# Designing an antibody Fv against a DUF2190 family protein

The target is a bacterial protein of the DUF2190 family, or possibly one domain of it.

Target sequence: MMASQFVVDNQGVGMYPTLSMKVDTSADRDFSQTDLDANLTAGVVSDSNEAGMGAAGDKLFGKVVAVSAETDANGIPLTCTVQAGGVARFKYNTAAAPDLNQMVEVDGAGKVRVASAVDAFAPGGHKMRGVVIARDTTNETVDVWLG

Starting Fv: VH: EVQLQQSGPELVQPGASVKISCKTSGYISISMIIHWVKQSHGKSLEWIGGIMFGDGDTSYKQSFKDKATLTVDKSSSTAYMELNSLTSEDSAVYYCATDSFDYWGQGTLVTVSA VL: DILLTQSPAILSVSPGERVSFSCRASQSIGVSLHWFQQRINGSPRLLIEYVTSSQSGIPSRFSGSGSGTDFTLTINSVESEDIADYYCQQTYQLPLTFGSGTKLEIK

This is the structural model for those sequences.
């Protein structure tokens, strides 16, 4: 059943919004191709509209799916591509493992973890990003609805 | 690396209001939450509420909904808590903290005296 | 609201002893339990998040364990600088709540 494989892979196929953003270099929390190859992809957005791994506890913005080959003087990619909608697969932090129907936040190192309850959805809808809709304990990943 | 600097102590009369500031420095994301915590003398910590720095969304403990108002000023990287209609029960040290509670302000003593 | 019950209220021990702080939740909170230290006249300091994850710069003598409703903070060899109040906190459900605290005294 080849069609069912697309749901499992969930790499932003179809109509998901993706954004081209500068990589946030300000906190030693930038993304590299090595990070992406290891699925360390959980990103936040700074006040400067830049994407980085953020600090532990920051609200998940999206999945960094690509970084530019072009780098700054320190070798850090200049830009990245962020999937900001649909369903994305993240590694989770096993010390704070999220479960089905829980919200996630970033752990600051490219993974997600179970969020504080302050990240709960507004009444009447699932407009808040970060709900776990599937969990794979073998690969230590969760599928997260980004909206 | 993140630092939270709170405004100084306040001595106020019953019925007055006070506005406590919490200036942040270091890394700040639009998704950071600033929490506020009350500690009465010799007592445990009580969560008042939190505010998301980027959009100003708030969440309050029910008992503080009519007492506290949380705001942010992104241009100055400062979060505020206003306490209204003060009584002696509001005398406490008030802290701000980052979203995972890994960084705390130094605390602001509020004393309500008749 | 989720009640966190800490016991005992006061622990009095000699330097070098192993001590354990108990925190019990009124319902399961998974691993969303965190430990704080507060020295006299100081701000709270996060020691351990998510039951077992030590913060950067926390001495290795501090460790945490538990899950669900029963949680323990342990100092395997108490030092005089550990004199403080210790609090647990849950982030599983709003409102966020702290335990009543345990005061550590050194004989």
């Amino acid at each position: 059943m080849m069609a069912s494989q697309f749901v499992v892979d969930n790499q932003g196929v179809g109509m998901y919004p993706t954004l081209s953003m500068k990589v946030d270099t300000s906190a030693d929390r930038d993304f590299s191709q090595t990070d992406l190859d290891a699925n360390l992809t959980a990103g936040v957005v700074s006040d400067s509209n830049e994407a980085g791994m953020g600090a532990a506890g920051d609200k998940l913005f999206g999945k960094v799916v690509a970084v530019s080959a072009e780098t700054d003087a320190n070798g850090i990619p200049l830009t990245c591509t962020v999937q900001a909608g649909g369903v994305a697969r993240f590694k989770y932090n096993t010390a704070a493992a999220p479960d089905l129907n829980q919200m996630v936040e970033v752990d600051g190192a490219g993974k997600v973890r179970v969020a504080s309850a302050v990240d709960a959805f507004a009444p009447g809808g699932h407009k808040m990003r970060g709900v776990v809709i599937a969990r794979d304990t073998t690969n230590e990943t969760v599928d997260v609805w980004l909206g | 690396e993140v630092q939270l600097q709170q405004s100084g102590p306040e001595l106020v009369q019953p019925g007055a209001s006070v506005k406590i500031s919490c200036k942040t420095s270091g890394y700040i994301s639009i998704s950071m939450i600033i929490h506020w915590v009350k500690q009465s003398h010799g007592k445990s910590l009580e969560w008042i509420g939190g505010i998301m720095f980027g959009d100003g969304d708030t969440s309050y403990k029910q008992s503080f909904k009519d007492k506290a108002t949380l705001t942010v000023d992104k241009s100055s990287s400062t979060a505020y808590m206003e306490l209204n209609s003060l009584t002696s029960e509001d005398s406490a040290v008030y802290y701000c903290a980052t979203d995972s509670f890994d960084y705390w302000g130094q605390g602001t003593l509020v004393t309500v005296s008749a | 609201d989720i009640l966190l019950t800490q016991s005992p209220a006061i622990l009095s021990v000699s330097p070098g002893e192993r001590v354990s702080f108990s925190c019990r939740a009124s319902q399961s909170i998974g691993v969303s339990l965190h430990w704080f230290q507060q020295r006299i006249n100081g701000s709270p300091r996060l020691l351990i998040e998510y039951v077992t994850s030590s913060q950067s710069g926390i001495p290795s003598r501090f460790s945490g364990s538990g899950s669900g409703t029963d949680f323990t903070l342990t100092i395997n060899s108490v030092e005089s600088e550990d004199i403080a109040d210790y609090y647990c906190q849950q982030t599983y459900q709003l409102p966020l709540t702290f335990g009543s605290g345990t005061k550590l005294e050194i004989k």

The site consists mostly of loops, with a few strand residues, and mixes small nonpolar side chains with charged ones. Numbering runs sequentially along each chain. Binder residues are marked VH or VL, and unmarked residues belong to the target. Every structure here, and every gain, loss or tie, is a computational estimate rather than a measurement. Each variant is built on the incumbent, the best design so far.

## Variant 1

Problem: What is the expected binding outcome of VL Ser32Lys + Thr91Tyr relative to the starting design?

Solution: Likely much impaired, with no reliable pose. VL Ser32 only grazes target Val114, but VL Thr91 packs against Ser116 and forms a backbone hydrogen bond with Ala117. Larger side chains may not fit so close to this loop.

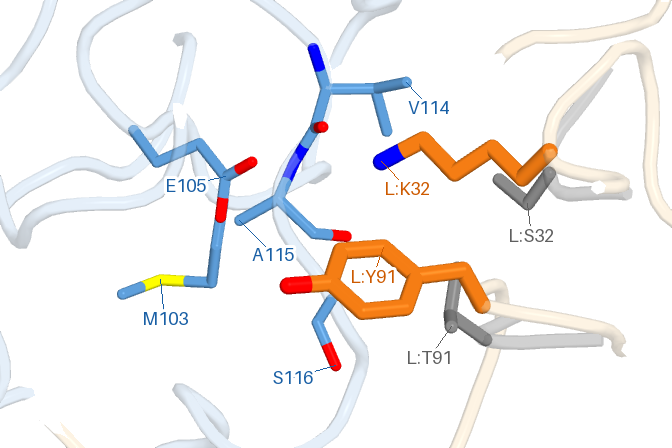
VL Thr91Tyr + Ser32Lys overlaid on the earlier pose near target Val114 and Ser116, with old side chains gray, new ones orange and target residues blue. These views use one predicted model apiece and draw its polar contacts as dashes; a bond that most other predictions lack is treated as absent in the text.

## Variant 2

Problem: Which way does predicted affinity move with VH Ser100Leu + VL Ser32Trp?

Solution: Sharply downward, and the model cannot place the Fv confidently. VH Ser100 lightly touches target Ala56 and Arg113, while VL Ser32 borders Val114. Both replacements add bulk, so a light contact may not mean spare room.

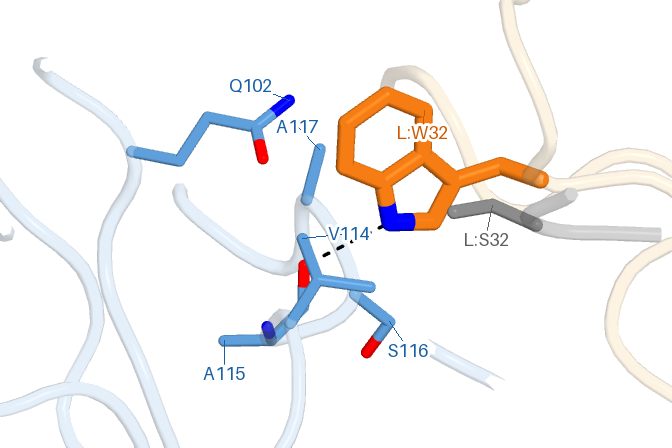
VL Ser32Trp near target Val114, Ala115 and Ser116.

## Variant 3

Problem: What's the binding verdict on VH Ile30Val + Ser100Gly + VL Tyr50Phe?

Solution: Unfavorable: weaker predicted binding. VL Phe50 still packs against target Ala96, Arg113 and Val114, but without the hydroxyl it loses tyrosine's hydrogen bonds to Glu105 and the Val114 backbone. VH Val30 gives up a backbone hydrogen bond with Val45 and packing on Asp47, and VH Gly100 makes no steady contact. Any of these losses could contribute.

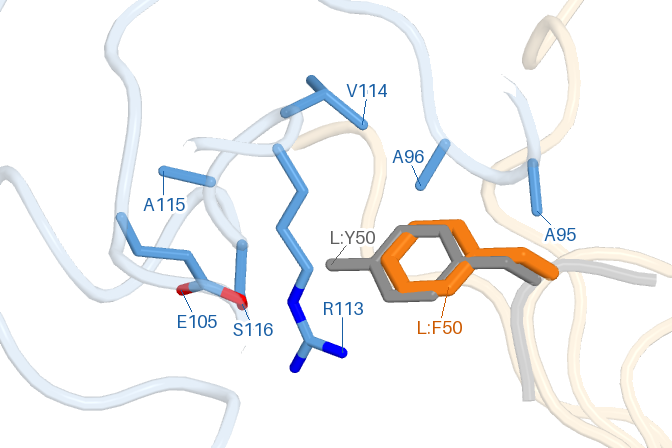
VL Tyr50Phe near target Glu105, Arg113 and Val114.

## Variant 4

Problem: Could VH Ile30Thr + Asp57Gly + Asp99Arg give a tighter hold on the target?

Solution: No, the predicted hold stays similar. In CDR-H3, VH Asp99 lies near the like-charged target Asp58, whereas arginine forms a salt bridge with Asp119 and a hydrogen bond to the Gly57 backbone. However, VH Thr30 loses its contacts with Val45, and VH Gly57 merely brushes Phe121 and Pro123. Gains and losses may cancel.

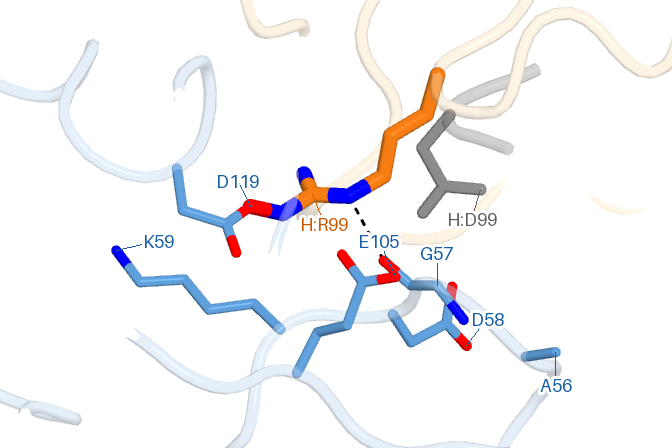
VH Asp99Arg near target Gly57, Asp58 and Asp119.

## Variant 5

Problem: Does VH Ser31Lys + VL Val31Met + Tyr50Arg bind more tightly or more loosely than the incumbent?

Solution: Far more loosely, by prediction, with no trustworthy pose. VH Ser31 hydrogen-bonds to the backbone of target Lys59, and VL Tyr50 packs against Arg113, so both substitutions could bring positive charges together. VL Val31 only skims Ala95 and Ala96.

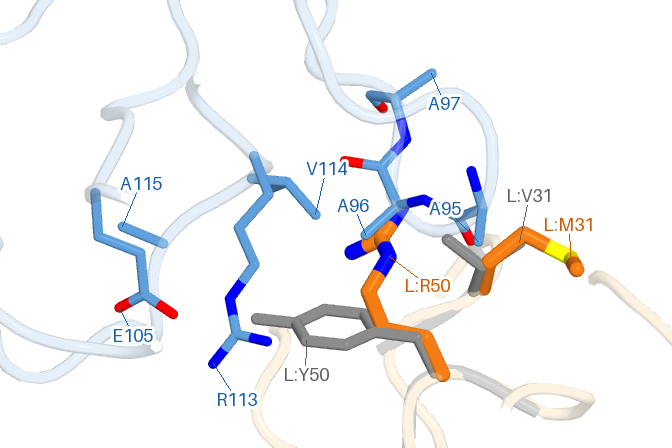
VL Tyr50Arg + Val31Met overlaid on the earlier pose near target Ala96 and Arg113.

## Variant 6

Problem: What binding outcome is expected for VL Glu49Asp + Leu96Asp?

Solution: Likely much impaired, and no dependable pose emerges. Framework residue VL Glu49 forms a salt bridge with target Arg113, which the shorter aspartate may not reach. Replacing VL Leu96, at the edge of Ser116, could also bury an unpaired charge.

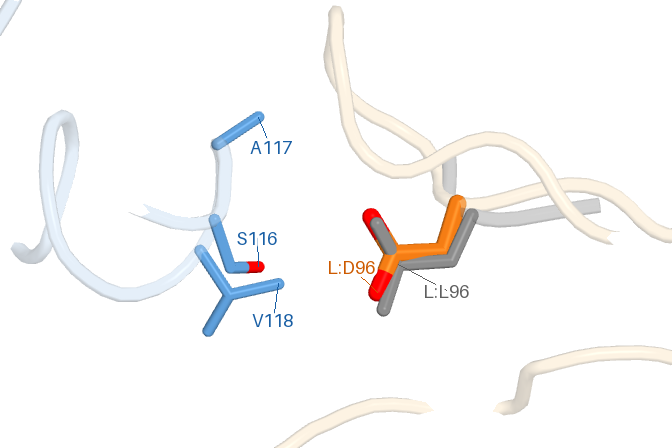
VL Leu96Asp near target Ser116, Ala117 and Val118.

## Variant 7

Problem: In which direction does VL Val31Tyr + Glu49Tyr move affinity?

Solution: Steeply downward in the prediction, leaving the pose uncertain. Tyrosine at VL 49 cannot supply the salt bridge to target Arg113, and a ring at VL 31 may crowd Ala95 and Ala96. Both variants lacking VL Glu49 fare badly, though neither isolates it.

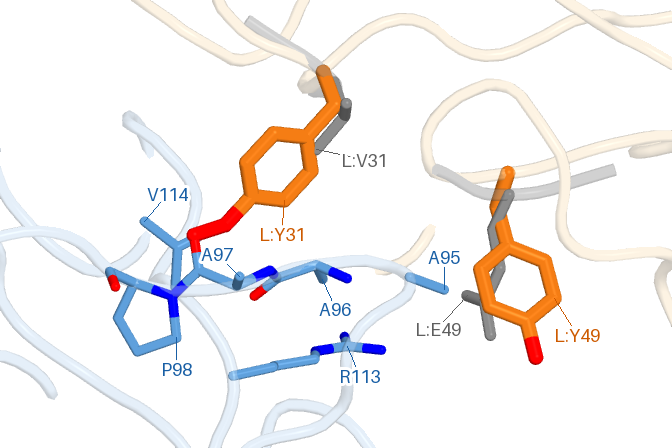
VL Val31Tyr + Glu49Tyr near target Ala95, Ala96 and Arg113.

## Variant 8

Problem: What's the verdict on VH Tyr27His + VL Tyr50Arg + Tyr92His?

Solution: Unfavorable: much weaker predicted binding, without a credible pose. VH Tyr27 packs against target Ala27 and Gly54, and VL Tyr92 grazes Gln102 and Ala117. The likelier cause is losing VL Tyr50, whose ring and hydroxyl both engage the target.

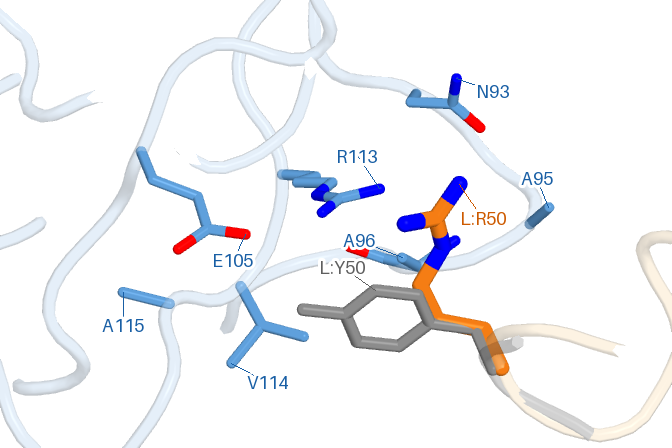
VL Tyr50Arg overlaid on the earlier pose near target Glu105, Arg113 and Val114.

## Variant 9

Problem: Could VH Met32Val + Asp99Val tighten the hold?

Solution: No, the modelled hold is about the same. VH Val99 keeps the packing on target Gly57 and removes the like charge near Asp58, while VH Val32 loses methionine's faint contact with Asp58. Relieving that repulsion, with no new bond, appears insufficient here.

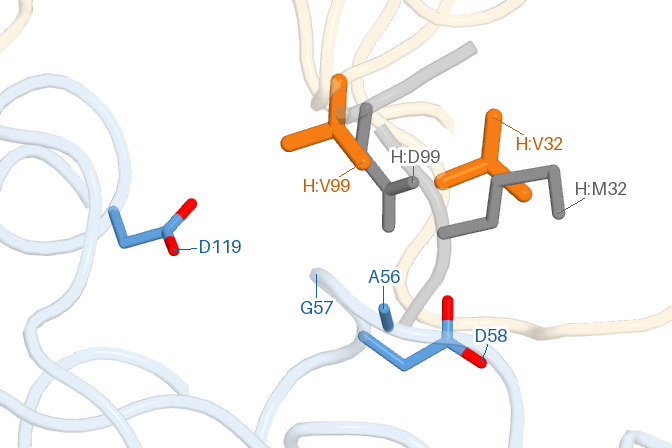
VH Asp99Val + Met32Val near target Gly57 and Asp58.

## Variant 10

Problem: Would VH Ser31Glu + VL Tyr50Thr bind more tightly or more loosely?

Solution: Much more loosely, the model predicts, and it finds no convincing pose. Glutamate might seem suited to target Lys59, but VH Ser31 bonds to that residue's backbone, where a small side chain may fit better. Threonine at VL 50 is probably too short to reproduce tyrosine's contacts.

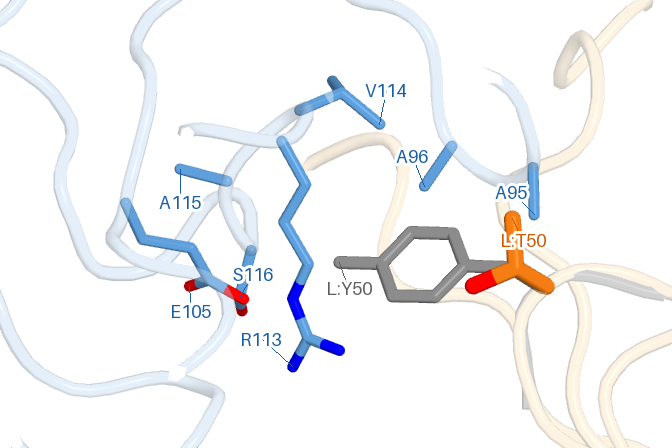
VL Tyr50Thr overlaid on the earlier pose near target Ala96, Glu105 and Arg113.

## Variant 11

Problem: What is the expected outcome of VH Ile28Phe + Met52Glu + Asp99Arg?

Solution: Likely improved, and this variant becomes the incumbent. VH Arg99 again pairs with target Asp119 and bonds to the Gly57 backbone, now also packing on Asp58 and Lys59. VH Glu52 trades packing on Lys59 for light contacts with Lys59, Phe121 and His126, and VH Phe28 has no steady partner. The arginine plausibly helps, with VH Ile30 intact this time, but the credit cannot be separated.

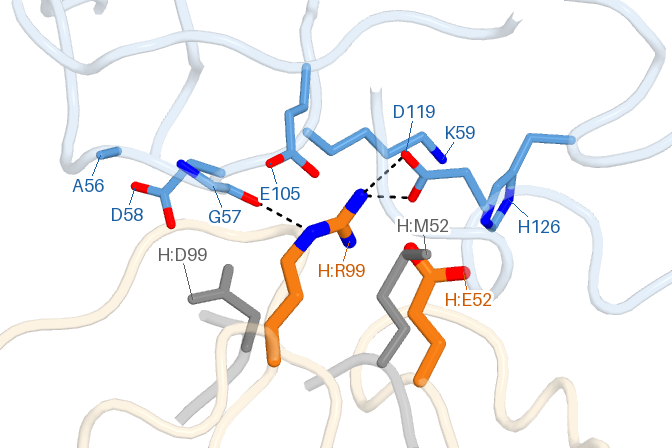
VH Asp99Arg + Met52Glu near target Asp58, Lys59, Asp119 and His126.

## Variant 12

Problem: Where does predicted affinity go with VH Tyr27Asp + VL Tyr92Lys + Gln93Asn?

Solution: Downward. In the incumbent, VH Tyr27 packs against target Ser26 and Ala27, while aspartate only grazes Ser26 and brings negative charge to an acidic loop. The VL replacements keep their marginal contacts. VH Arg99 gains a salt bridge with Glu105 but stops packing on Lys59, and VL Thr91 no longer packs on Ser116. Lost packing may explain the decline.

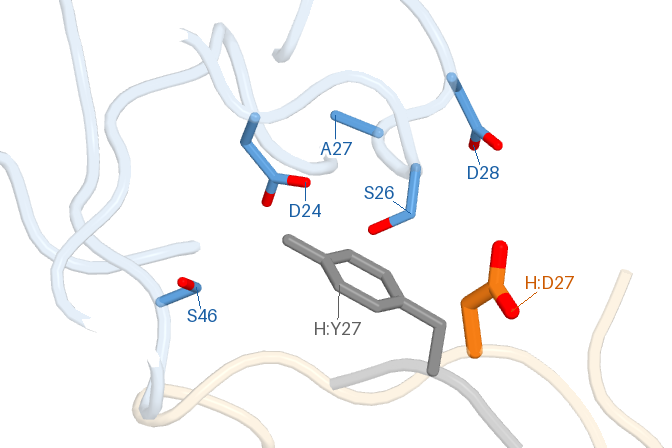
VH Tyr27Asp near target Asp24, Ser26, Ala27 and Asp28.

## Variant 13

Problem: What's the binding verdict on VL Val31Ile + Tyr50Arg + Thr91Phe?

Solution: Unfavorable: far weaker predicted binding and no reliable pose. VL Ile31 is a modest enlargement beside target Ala95 and Ala96. The other substitutions repeat features of earlier losses, with a positive charge replacing the ring beside Arg113 and a bulky aromatic facing Ser116.

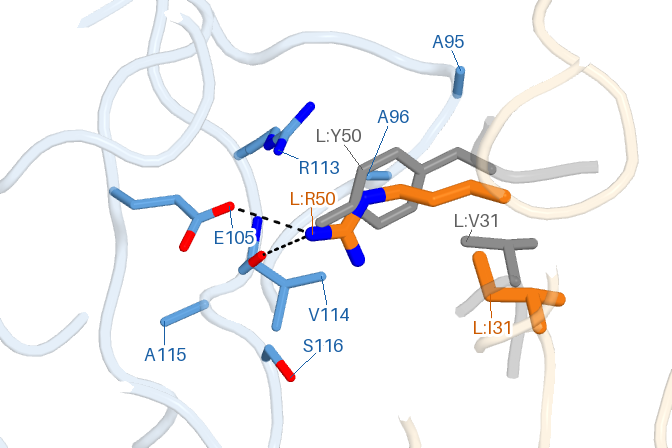
VL Tyr50Arg + Val31Ile near target Ala96, Arg113 and Val114.

## Variant 14

Problem: Could VH Phe28Arg + Gly50Asn give a tighter hold?

Solution: Yes, a tighter hold is predicted, and both substitutions carry forward. Where phenylalanine has no steady contact, VH Arg28 in CDR-H1 forms a salt bridge with target Asp24, a hydrogen bond to Ser26 and a backbone hydrogen bond with Asp47. VH Asn50 only brushes Val118, so the arginine's match to this acidic patch is the likelier cause. Elsewhere, VH Tyr27 gains a hydrogen bond to Asp58, while VH Ser59 and VH Arg99 shed some contacts.

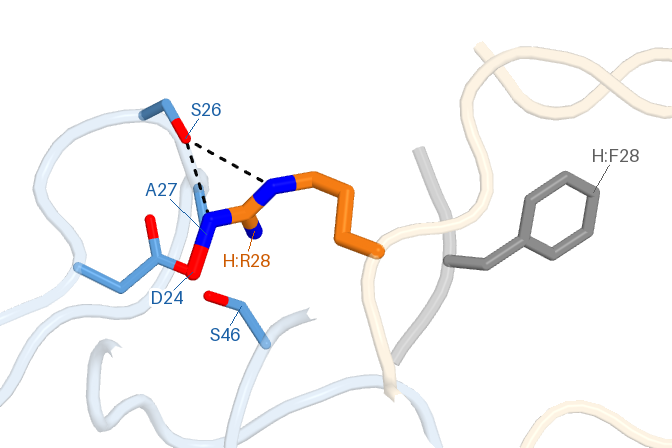
VH Phe28Arg near target Asp24 and Ser26.

## Variant 15

Problem: Does VH Ile30Ala + Gly54Tyr + VL Tyr92Asn bind more tightly or more loosely than the incumbent?

Solution: More tightly, by prediction, making it the new incumbent. VH Ala30 keeps the backbone hydrogen bond and packing with target Val45 but releases Asp47. In CDR-H2, where glycine makes no steady contact, VH Tyr54 packs against Asp47 and hydrogen-bonds to it. The smaller alanine may make room for the ring. VL Asn92, like the tyrosine before it, just touches Ala117.

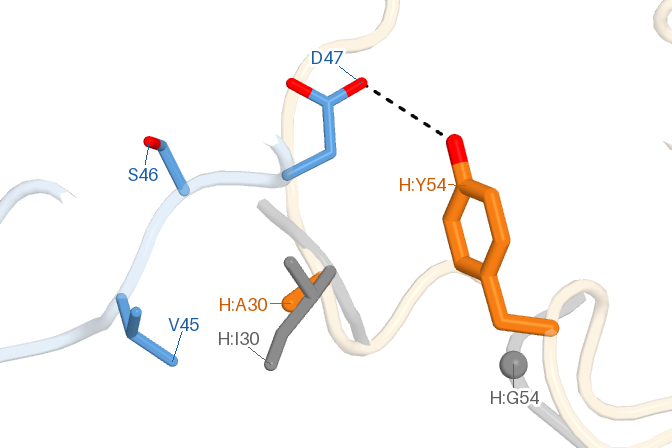
VH Ile30Ala + Gly54Tyr near target Val45 and Asp47.

## Variant 16

Problem: What outcome is expected for VH His35Leu + Asp55Ser + VL Thr91Val?

Solution: Likely comparable, so the incumbent stays. VL Val91, similar in shape to threonine, preserves the contacts with target Ser116 and Ala117, suggesting that size matters more here than the hydroxyl. VH Leu35 packs more closely on Val118, and VH Ser55 loses a faint contact with His126. Small gains elsewhere may be offset by VH Tyr54 no longer packing on Asp47.

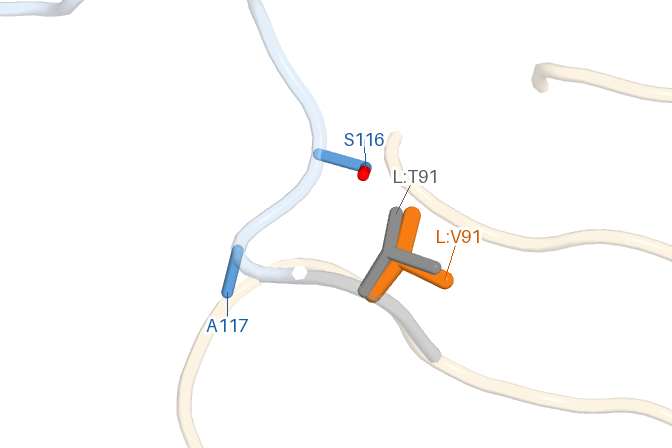
VL Thr91Val near target Ser116 and Ala117.

## Variant 17

Problem: Which way does predicted affinity move with VH Tyr27Asn + VL Tyr50Lys?

Solution: Sharply downward. VL Lys50 forms a salt bridge with target Glu105 and hydrogen bonds to Ser116 and the Val114 backbone, but it loses packing on Val114 and sits near the like-charged Arg113. VH Asn27 replaces a residue that by now barely contacts the target. Repulsion and the missing ring at VL 50 may outweigh the new bonds, though the contacts do not fully explain so large a drop.

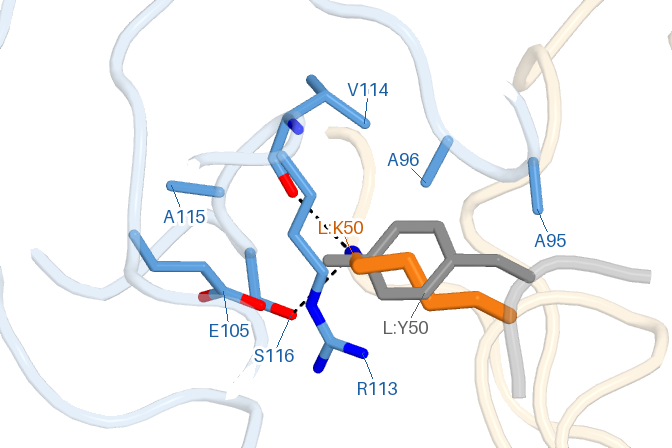
VL Tyr50Lys near target Glu105, Arg113, Val114 and Ser116.

## What the target wants

The best design is variant 15, predicted to bind far better than the start and with a confidently modelled interface. It carries VH Ile28Arg + Ile30Ala + Gly50Asn + Met52Glu + Gly54Tyr + Asp99Arg + VL Tyr92Asn.

Final Fv: VH: EVQLQQSGPELVQPGASVKISCKTSGYRSASMIIHWVKQSHGKSLEWIGNIEFYDGDTSYKQSFKDKATLTVDKSSSTAYMELNSLTSEDSAVYYCATRSFDYWGQGTLVTVSA VL: DILLTQSPAILSVSPGERVSFSCRASQSIGVSLHWFQQRINGSPRLLIEYVTSSQSGIPSRFSGSGSGTDFTLTINSVESEDIADYYCQQTNQLPLTFGSGTKLEIK

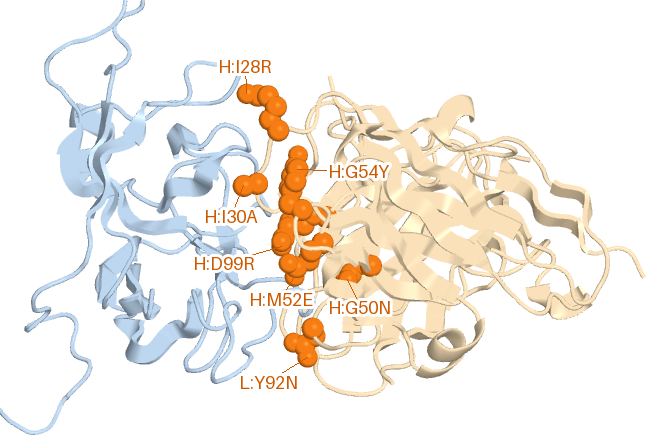
The final complex, with the target pale blue, the binder pale orange and side chains that differ from the start as orange spheres.

On VL, the predictions favor keeping the starting contacts. VL Tyr50 offers a ring to target Ala96, Arg113 and Val114, and a hydroxyl to Glu105 and the Val114 backbone. VL Glu49 pairs with Arg113, and a compact threonine or valine at VL 91 fits against Ser116 and Ala117.

On VH, they favor complementary charges: VH Arg28 for target Asp24, VH Arg99 for Asp119, and VH Glu52, which pairs with Lys127 in the final model. VH Tyr54 engages Asp47, VH Ala30 preserves the backbone bond with Val45, and the small VH Ser31 rests on Lys59. VH Ile33 and VL Leu94 add nonpolar packing on Val118 and Ala117, respectively.

Since every substitution is tested alongside others, the cautions are inferences. The predictions argue against replacing VL Glu49 or VL Tyr50, adding bulk at VL 32, placing aromatics at VL 91, and putting a charge at VH 31 or an acid at VH 27.